Mutating a minibinder against a HIT domain protein

The target was a HIT (histidine triad) domain-containing protein, possibly just one domain of it.

Target sequence: MDYEQLKIKSYKHWDLYLHENQCYLGRVFLLLKNETGVEDFLAIEGEARDEFFRIGIDVKIALKTLFQPDKMNYAALSNTSPAIHVHIVPRYQDEREFAGVLFKDTRWGSNYAPYDRSFELEESVLFKIRDALKEQL

The 71-residue starting binder: NARIERLIRQVQKSLRSLARLGDEKSIRKLQKWREEFRRILEQKDGRSDDKVIEELRKLLQAIQVYLALQD

Computed backbone of the complex, before any changes:
Amino acid sequence: MDYEQLKIKSYKHWDLYLHENQCYLGRVFLLLKNETGVEDFLAIEGEARDEFFRIGIDVKIALKTLFQPDKMNYAALSNTSPAIHVHIVPRYQDEREFAGVLFKDTRWGSNYAPYDRSFELEESVLFKIRDALKEQL
Amino acid sequence: NARIERLIRQVQKSLRSLARLGDEKSIRKLQKWREEFRRILEQKDGRSDDKVIEELRKLLQAIQVYLALQD
């Protein structure tokens, strides 16, 4: 898959992507547009910092509108990548249905990780989630 | 060109991170992106700095998105 197909929106300082693994319905991440090599999330300054929080609020509202998550998790880990990126992970106490598929947060009440890496979803449903988020943003 | 040097270092670092994953899909991605990186570097003196920057930025983005998906 061309992962650029999972881009939801490009902002001045960040790109928003749908995560390909939707074991948490609506999971996305923000990737910093950064050529300076800054790798510490807390070192982000100025417009990039301000924009991150504006995008985060917009994404939270969009996810609430679409899927009514019971909690949100925000994770700046960068264990596999030197690039600054932040996962935005909606969490669900009960099942949700979208596009004919049932989504269940099997880890509700606990850390979102380790998540189900074997979760599979038809590409058409994945793109419907992407498109629903695009419409809200 | 300092911007090109920074992008090269970032691509190198991201490829090293990718090399640590070890699964079949990541190994195929690593092989593909190492070859593309080599091509960009071999051709850079025959191209404008802006073209080289565009190619390096696209490559870096592709690697970083893949790595974020694994995190």

The site centred on the target's strand residues Tyr17, Phe29, Leu31 and His85, bordered by helical Tyr3 and by loops carrying His19, Glu20, Glu35, Glu39 and Ser78 to Ala83. The binder's third helix lay against the strands, while its first helix met Glu35, Glu39 and Pro82. All structures and outcomes here were computed, not measured.

Each design was made from the best one so far, the incumbent. Mutated residues always belong to the binder, and the partners they touched belong to the target.

1. The first design had glutamate in place of Gln64, which touched Leu31 and Ala83, and isoleucine in place of Leu69, which lay against Tyr3, His19, Glu20 and Phe29. It ranked about level with the start. Both third-helix positions kept their partners, probably because the side chains stayed similar in size.

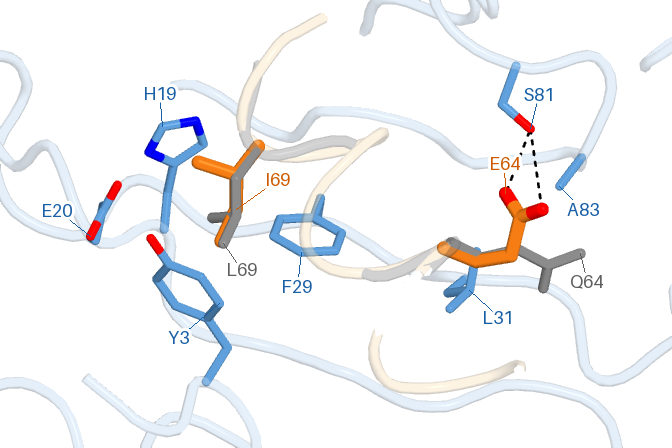
Glu64 and Ile69 (orange) and the old side chains (gray), with target residues including Tyr3, Phe29 and Leu31 (blue). Here and below, any dashes link polar atoms that lie close in one sampled model; the description keeps to bonds found in a majority of the models.

2. Glutamine went in place of first-helix Lys13, which formed a salt bridge with Glu39 and touched Pro82, and tyrosine in place of Leu69, beside Phe29. Predicted binding was weaker. Gln13 reduced the salt bridge to a hydrogen bond, while Tyr69 reached additionally to Leu6, Tyr17 and Leu18. Either the lost charge or the bulky ring could have been responsible.

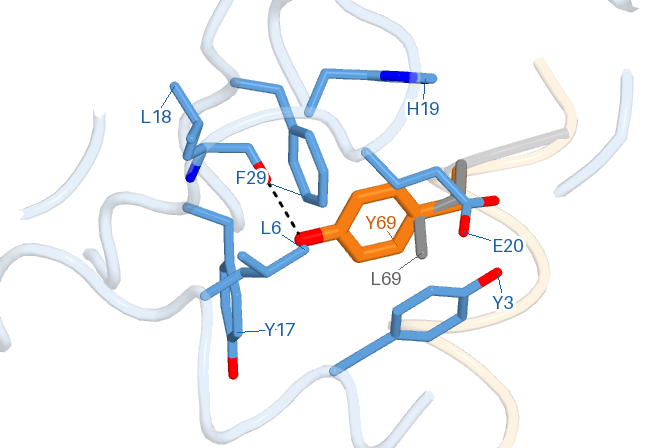
Tyrosine in place of Leu69, among target residues including Tyr3, Leu6, Tyr17 and Phe29.

3. Lysine in place of Arg57 changed a third-helix residue that both rested on Glu35 and paired with its charge. The ranking hardly moved. Lysine kept the salt bridge without the packing, suggesting that a positive charge was enough here.

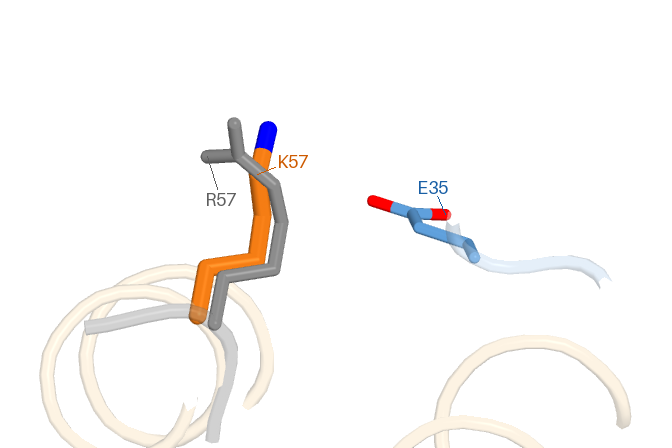
Lysine in place of Arg57, beside target Glu35.

4. This design put lysine in place of Arg3 and methionine in place of Lys13, the first helix's salt-bridge partners for Glu35 and Glu39 respectively. It was a poorer predicted binder. Lys3 kept its bridge, but Met13 touched only Pro82. Together with design 2, this pointed to the charge at position 13, though neither design isolated it.

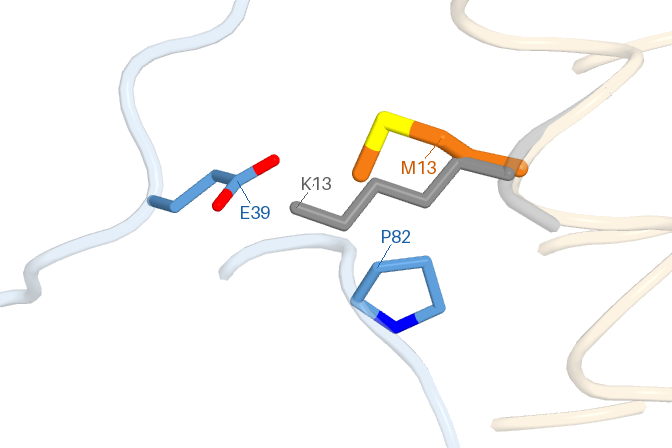
Methionine in place of Lys13, with target Glu39 and Pro82.

5. Glutamate in place of Gln64, next to Leu31 and Ala83, was then tried alone. Predicted binding was essentially unchanged. Glu64 gave up Leu31 and hydrogen-bonded to Ser81, possibly an even trade.

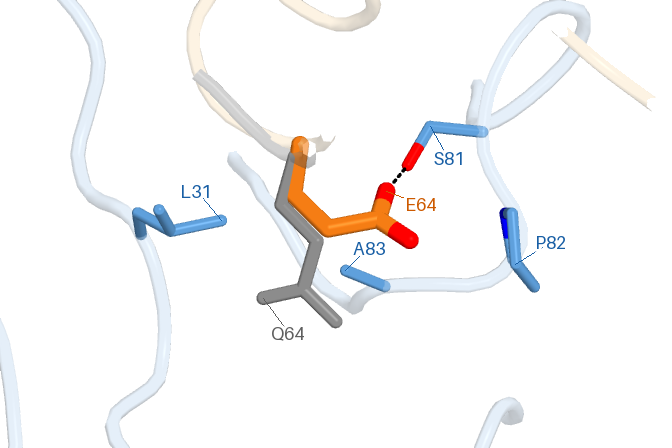
Glutamate in place of Gln64, with target Leu31, Ser81, Pro82 and Ala83.

6. Asparagine in place of Leu69 put a polar group where leucine had met Tyr3, His19, Glu20 and Phe29. The design ranked alongside the incumbent. Asn69 retained most of the packing and hydrogen-bonded to the Glu20 backbone, which may have offset the lost hydrophobic surface.

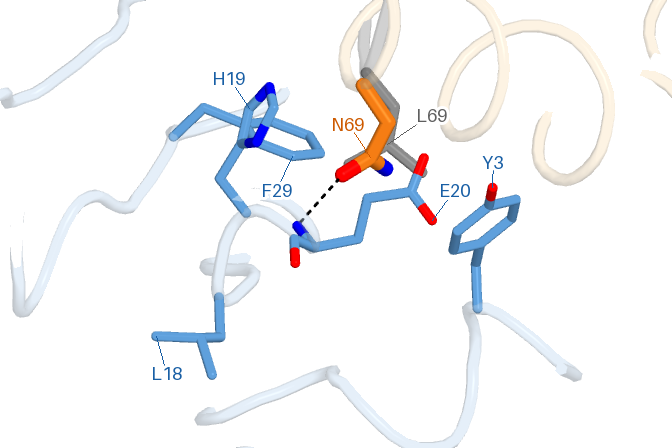
Asparagine in place of Leu69, near target Tyr3, His19, Glu20 and Phe29.

7. Isoleucine went in place of second-helix Lys29, which only grazed Met1 and Tyr3, and valine in place of the terminal Asp71, which hydrogen-bonded to His85 and the backbone of Ser78 and Asn79. The result was a predicted loss. Ile29 made no lasting contact. Val71 touched Thr80 and bonded through its backbone to Arg27 and Tyr115, but the carboxylate's hydrogen bonds were gone, which seemed the likelier cause.

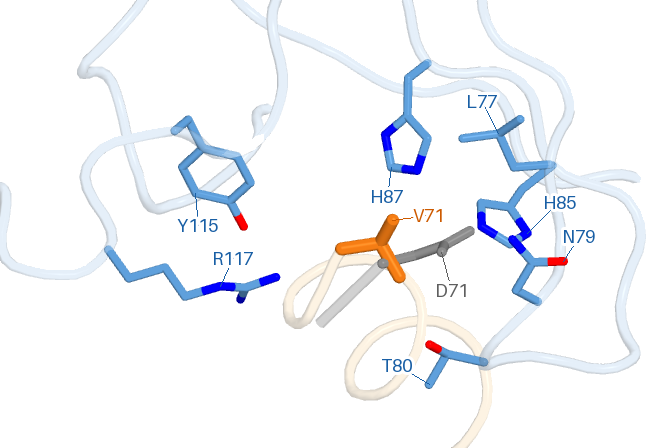
Valine in place of Asp71, near target Asn79, Thr80, His85 and Tyr115.

8. Lysine in place of Arg6 altered a first-helix residue that merely brushed Glu35. Predicted binding stayed much the same. Lys6 only skimmed Glu35, Thr36 and Gly37, so the position appeared peripheral.

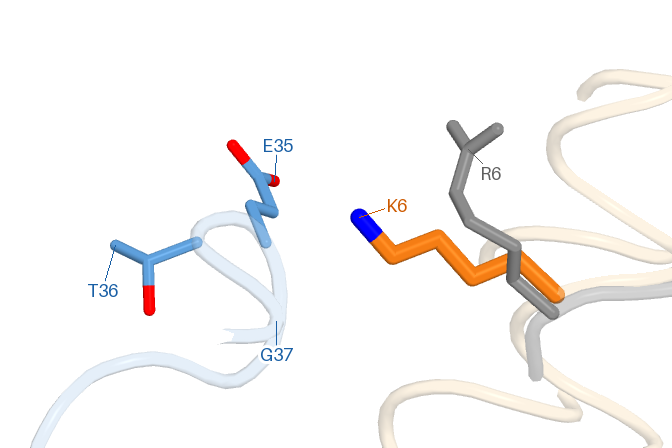
Lysine in place of Arg6, with target Glu35, Thr36 and Gly37.

9. Next came asparagine in place of Ala68, whose methyl group sat against Phe29 and His85. The design ranked far worse. Asn68 kept both contacts and even added hydrogen bonds to Ser81 and His85, while the binder's Leu67 and Asp71 lost some of their contacts. Burying an amide beside an aromatic ring probably cost more in lost hydration than the new bonds repaid.

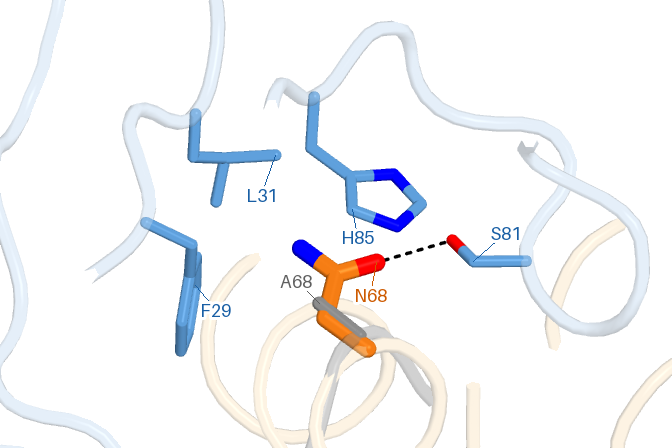
Asparagine in place of Ala68, with target Phe29, Leu31, Ser81 and His85.

10. Asparagine in place of Val65 changed the residue one helical turn earlier, which rested on Tyr17. Predicted binding was much weaker. Asn65 still touched Tyr17 and bonded to Glu4 and the Tyr3 backbone, but these polar links apparently could not replace a nonpolar cover for the ring.

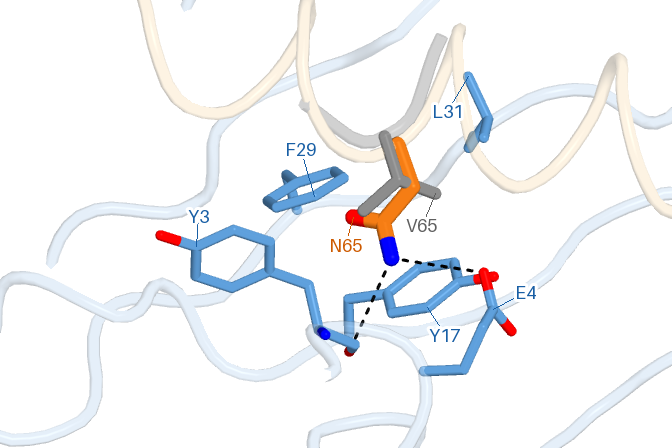
Asparagine in place of Val65, near target Tyr3, Glu4 and Tyr17.

11. Glutamine went in place of Leu69, which lay against Tyr3, His19, Glu20 and Phe29, and glutamate in place of Asp71, which held His85 and the loop from Ser78 to Thr80. This was a better predicted binder and became the incumbent. Gln69 hydrogen-bonded to the backbone of Leu18 and Glu20 while still touching both aromatic rings. Glu71 kept aspartate's hydrogen bonds and added His87, the Thr80 backbone and, through its own backbone, Tyr115. Long polar side chains plausibly reached these partners well, but neither mutation was tested alone.

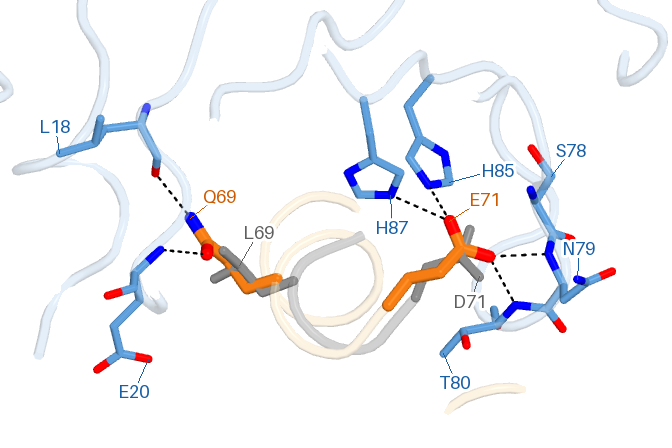
Glutamine in place of Leu69 and glutamate in place of Asp71, near target Leu18, Glu20, Thr80, His85 and His87.

12. This design had glutamine in place of Arg3, which paired with Glu35, and threonine in place of Val65, now touching Tyr3 as well as Tyr17. The pair was predicted to destabilize the complex. Gln3 lost the salt bridge and Thr65 lost Tyr3. A penalty for polarity at 65 would fit design 10, although the missing charge could also have mattered.

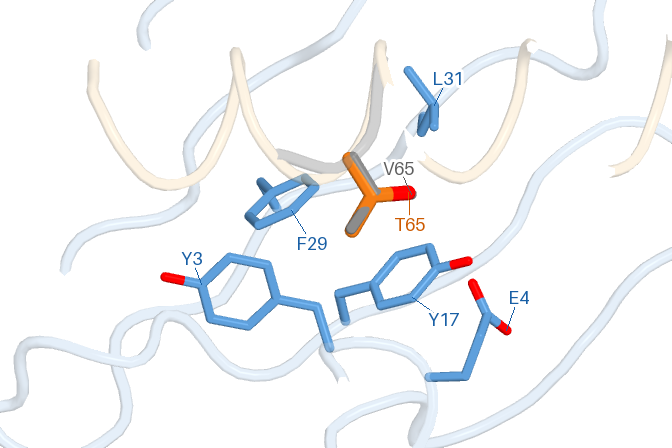
Threonine in place of Val65, near target Tyr3 and Tyr17.

13. Valine in place of Lys51 changed a third-helix position with no persistent target contact. It made no appreciable difference to the ranking, presumably because valine also stayed clear of the interface.

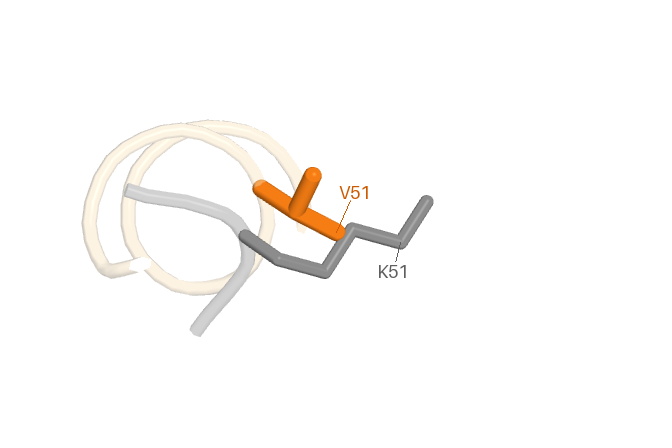
Valine in place of Lys51, with no target residue near enough to show.

14. On the first helix, leucine went in place of Gln10, which touched Glu35 and Gly37 and bonded to the Glu35 backbone, and asparagine in place of Ser14, which scarcely reached Pro82. A predicted gain made this the new incumbent. Leu10 leaned on Glu35 without the hydrogen bond, and Asn14 settled against Pro82. That bond had also vanished in designs 5 and 8 without evident cost, so it looked dispensable. Better packing at either position might explain the gain.

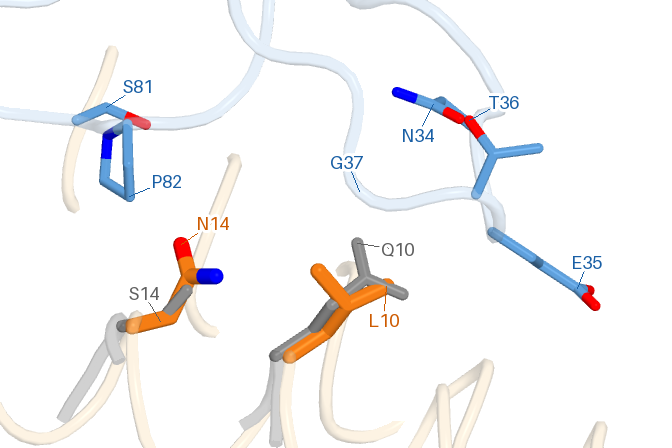
Leucine in place of Gln10 and asparagine in place of Ser14, near target Glu35, Gly37 and Pro82.

15. Glutamine in place of Arg6 removed a charge at the fringe of Glu35. The design ranked about equal to the incumbent. Gln6 bonded to the Thr36 backbone, but at the rim such a bond probably offered little over water.

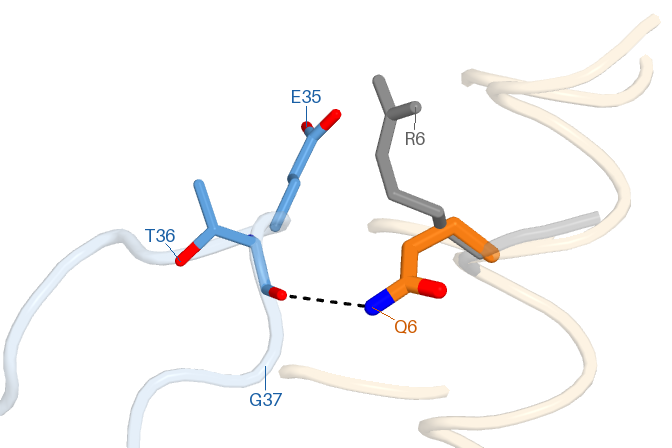
Glutamine in place of Arg6, with target Glu35, Thr36 and Gly37.

16. Asparagine in place of Ala68, against Phe29 and His85, was combined with alanine in place of Glu71, which bonded to His85, His87 and the Ser78 loop. Predicted binding was weaker. Asn68 again bonded to Ser81 and His85, while Ala71 made only backbone bonds, to Arg27 and Tyr115. Design 9 made the asparagine a likely cause, and the carboxylate's share could not be separated.

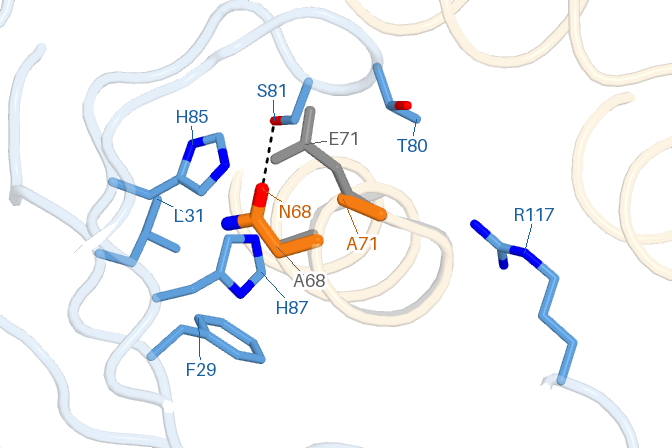
Asparagine in place of Ala68 and alanine in place of Glu71, near target Phe29, Ser81, His85 and His87.

17. Arginine went in place of Gln12, which had no steady partner, and in place of second-helix Lys25, which hydrogen-bonded to Tyr3. Predicted binding was about as before. Arg12 stayed off the target, while Arg25 kept Tyr3 and added a salt bridge to Glu20. The contacts did not explain why that brought no benefit.

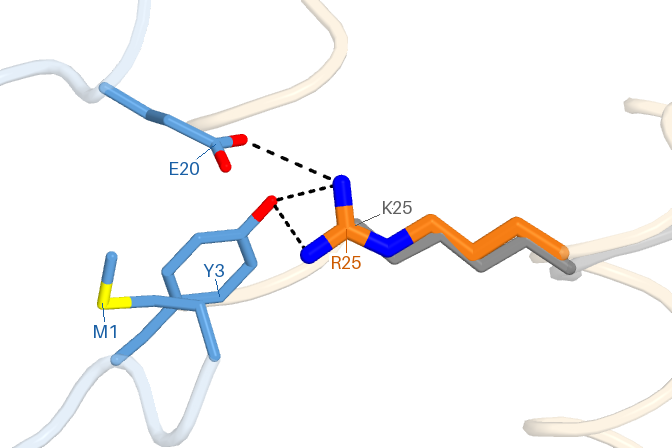
Arginine in place of Lys25, with target Met1, Tyr3 and Glu20.

18. Isoleucine in place of Ala68 enlarged the side chain facing Phe29 and His85. The design ranked better and became the incumbent. Ile68 kept both partners and reached Leu31, while the binder's Gln61 also gained Leu31 and its Glu71 let go of Ser78. Given asparagine's result, the site seemed to have spare room suited to a nonpolar group.

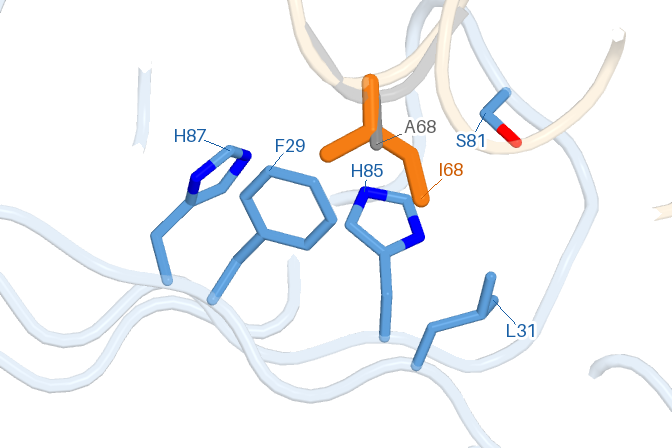
Isoleucine in place of Ala68, near target Phe29, Leu31 and His85.

Design 18 was the best overall, carrying Leu10, Asn14, Ile68, Gln69 and Glu71. It ranked far better than the start, and its interface was predicted with confidence.

Final sequence: NARIERLIRLVQKNLRSLARLGDEKSIRKLQKWREEFRRILEQKDGRSDDKVIEELRKLLQAIQVYLIQQE

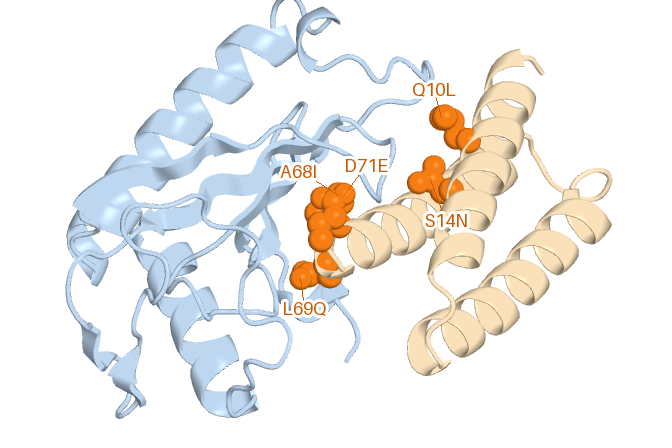
The final complex, with the target pale blue, the binder pale orange and the mutated side chains as orange spheres.

For this target, the predictions favored nonpolar side chains over the strands: isoleucine at binder position 68, against Phe29, Leu31 and His85, and valine at 65, against Tyr3 and Tyr17. Single mutations gave the clearest evidence at these two positions. Around them, the predictions favored glutamine at 69 for the target backbone near His19 together with glutamate at 71 for His85, His87 and the Thr80 loop, and likewise Leu10 together with Asn14.

They also favored keeping the binder's Lys13 opposite target Glu39, on evidence from paired mutations. Positive residues at binder positions 3 and 57 stayed opposite target Glu35, with lysine serving as well as arginine at 57, while positions 6, 12, 25, 51 and 64 tolerated what was tried. The changes to avoid were polar side chains at 65 or 68, even when they added hydrogen bonds, and probably loss of the charge at 13 or 71.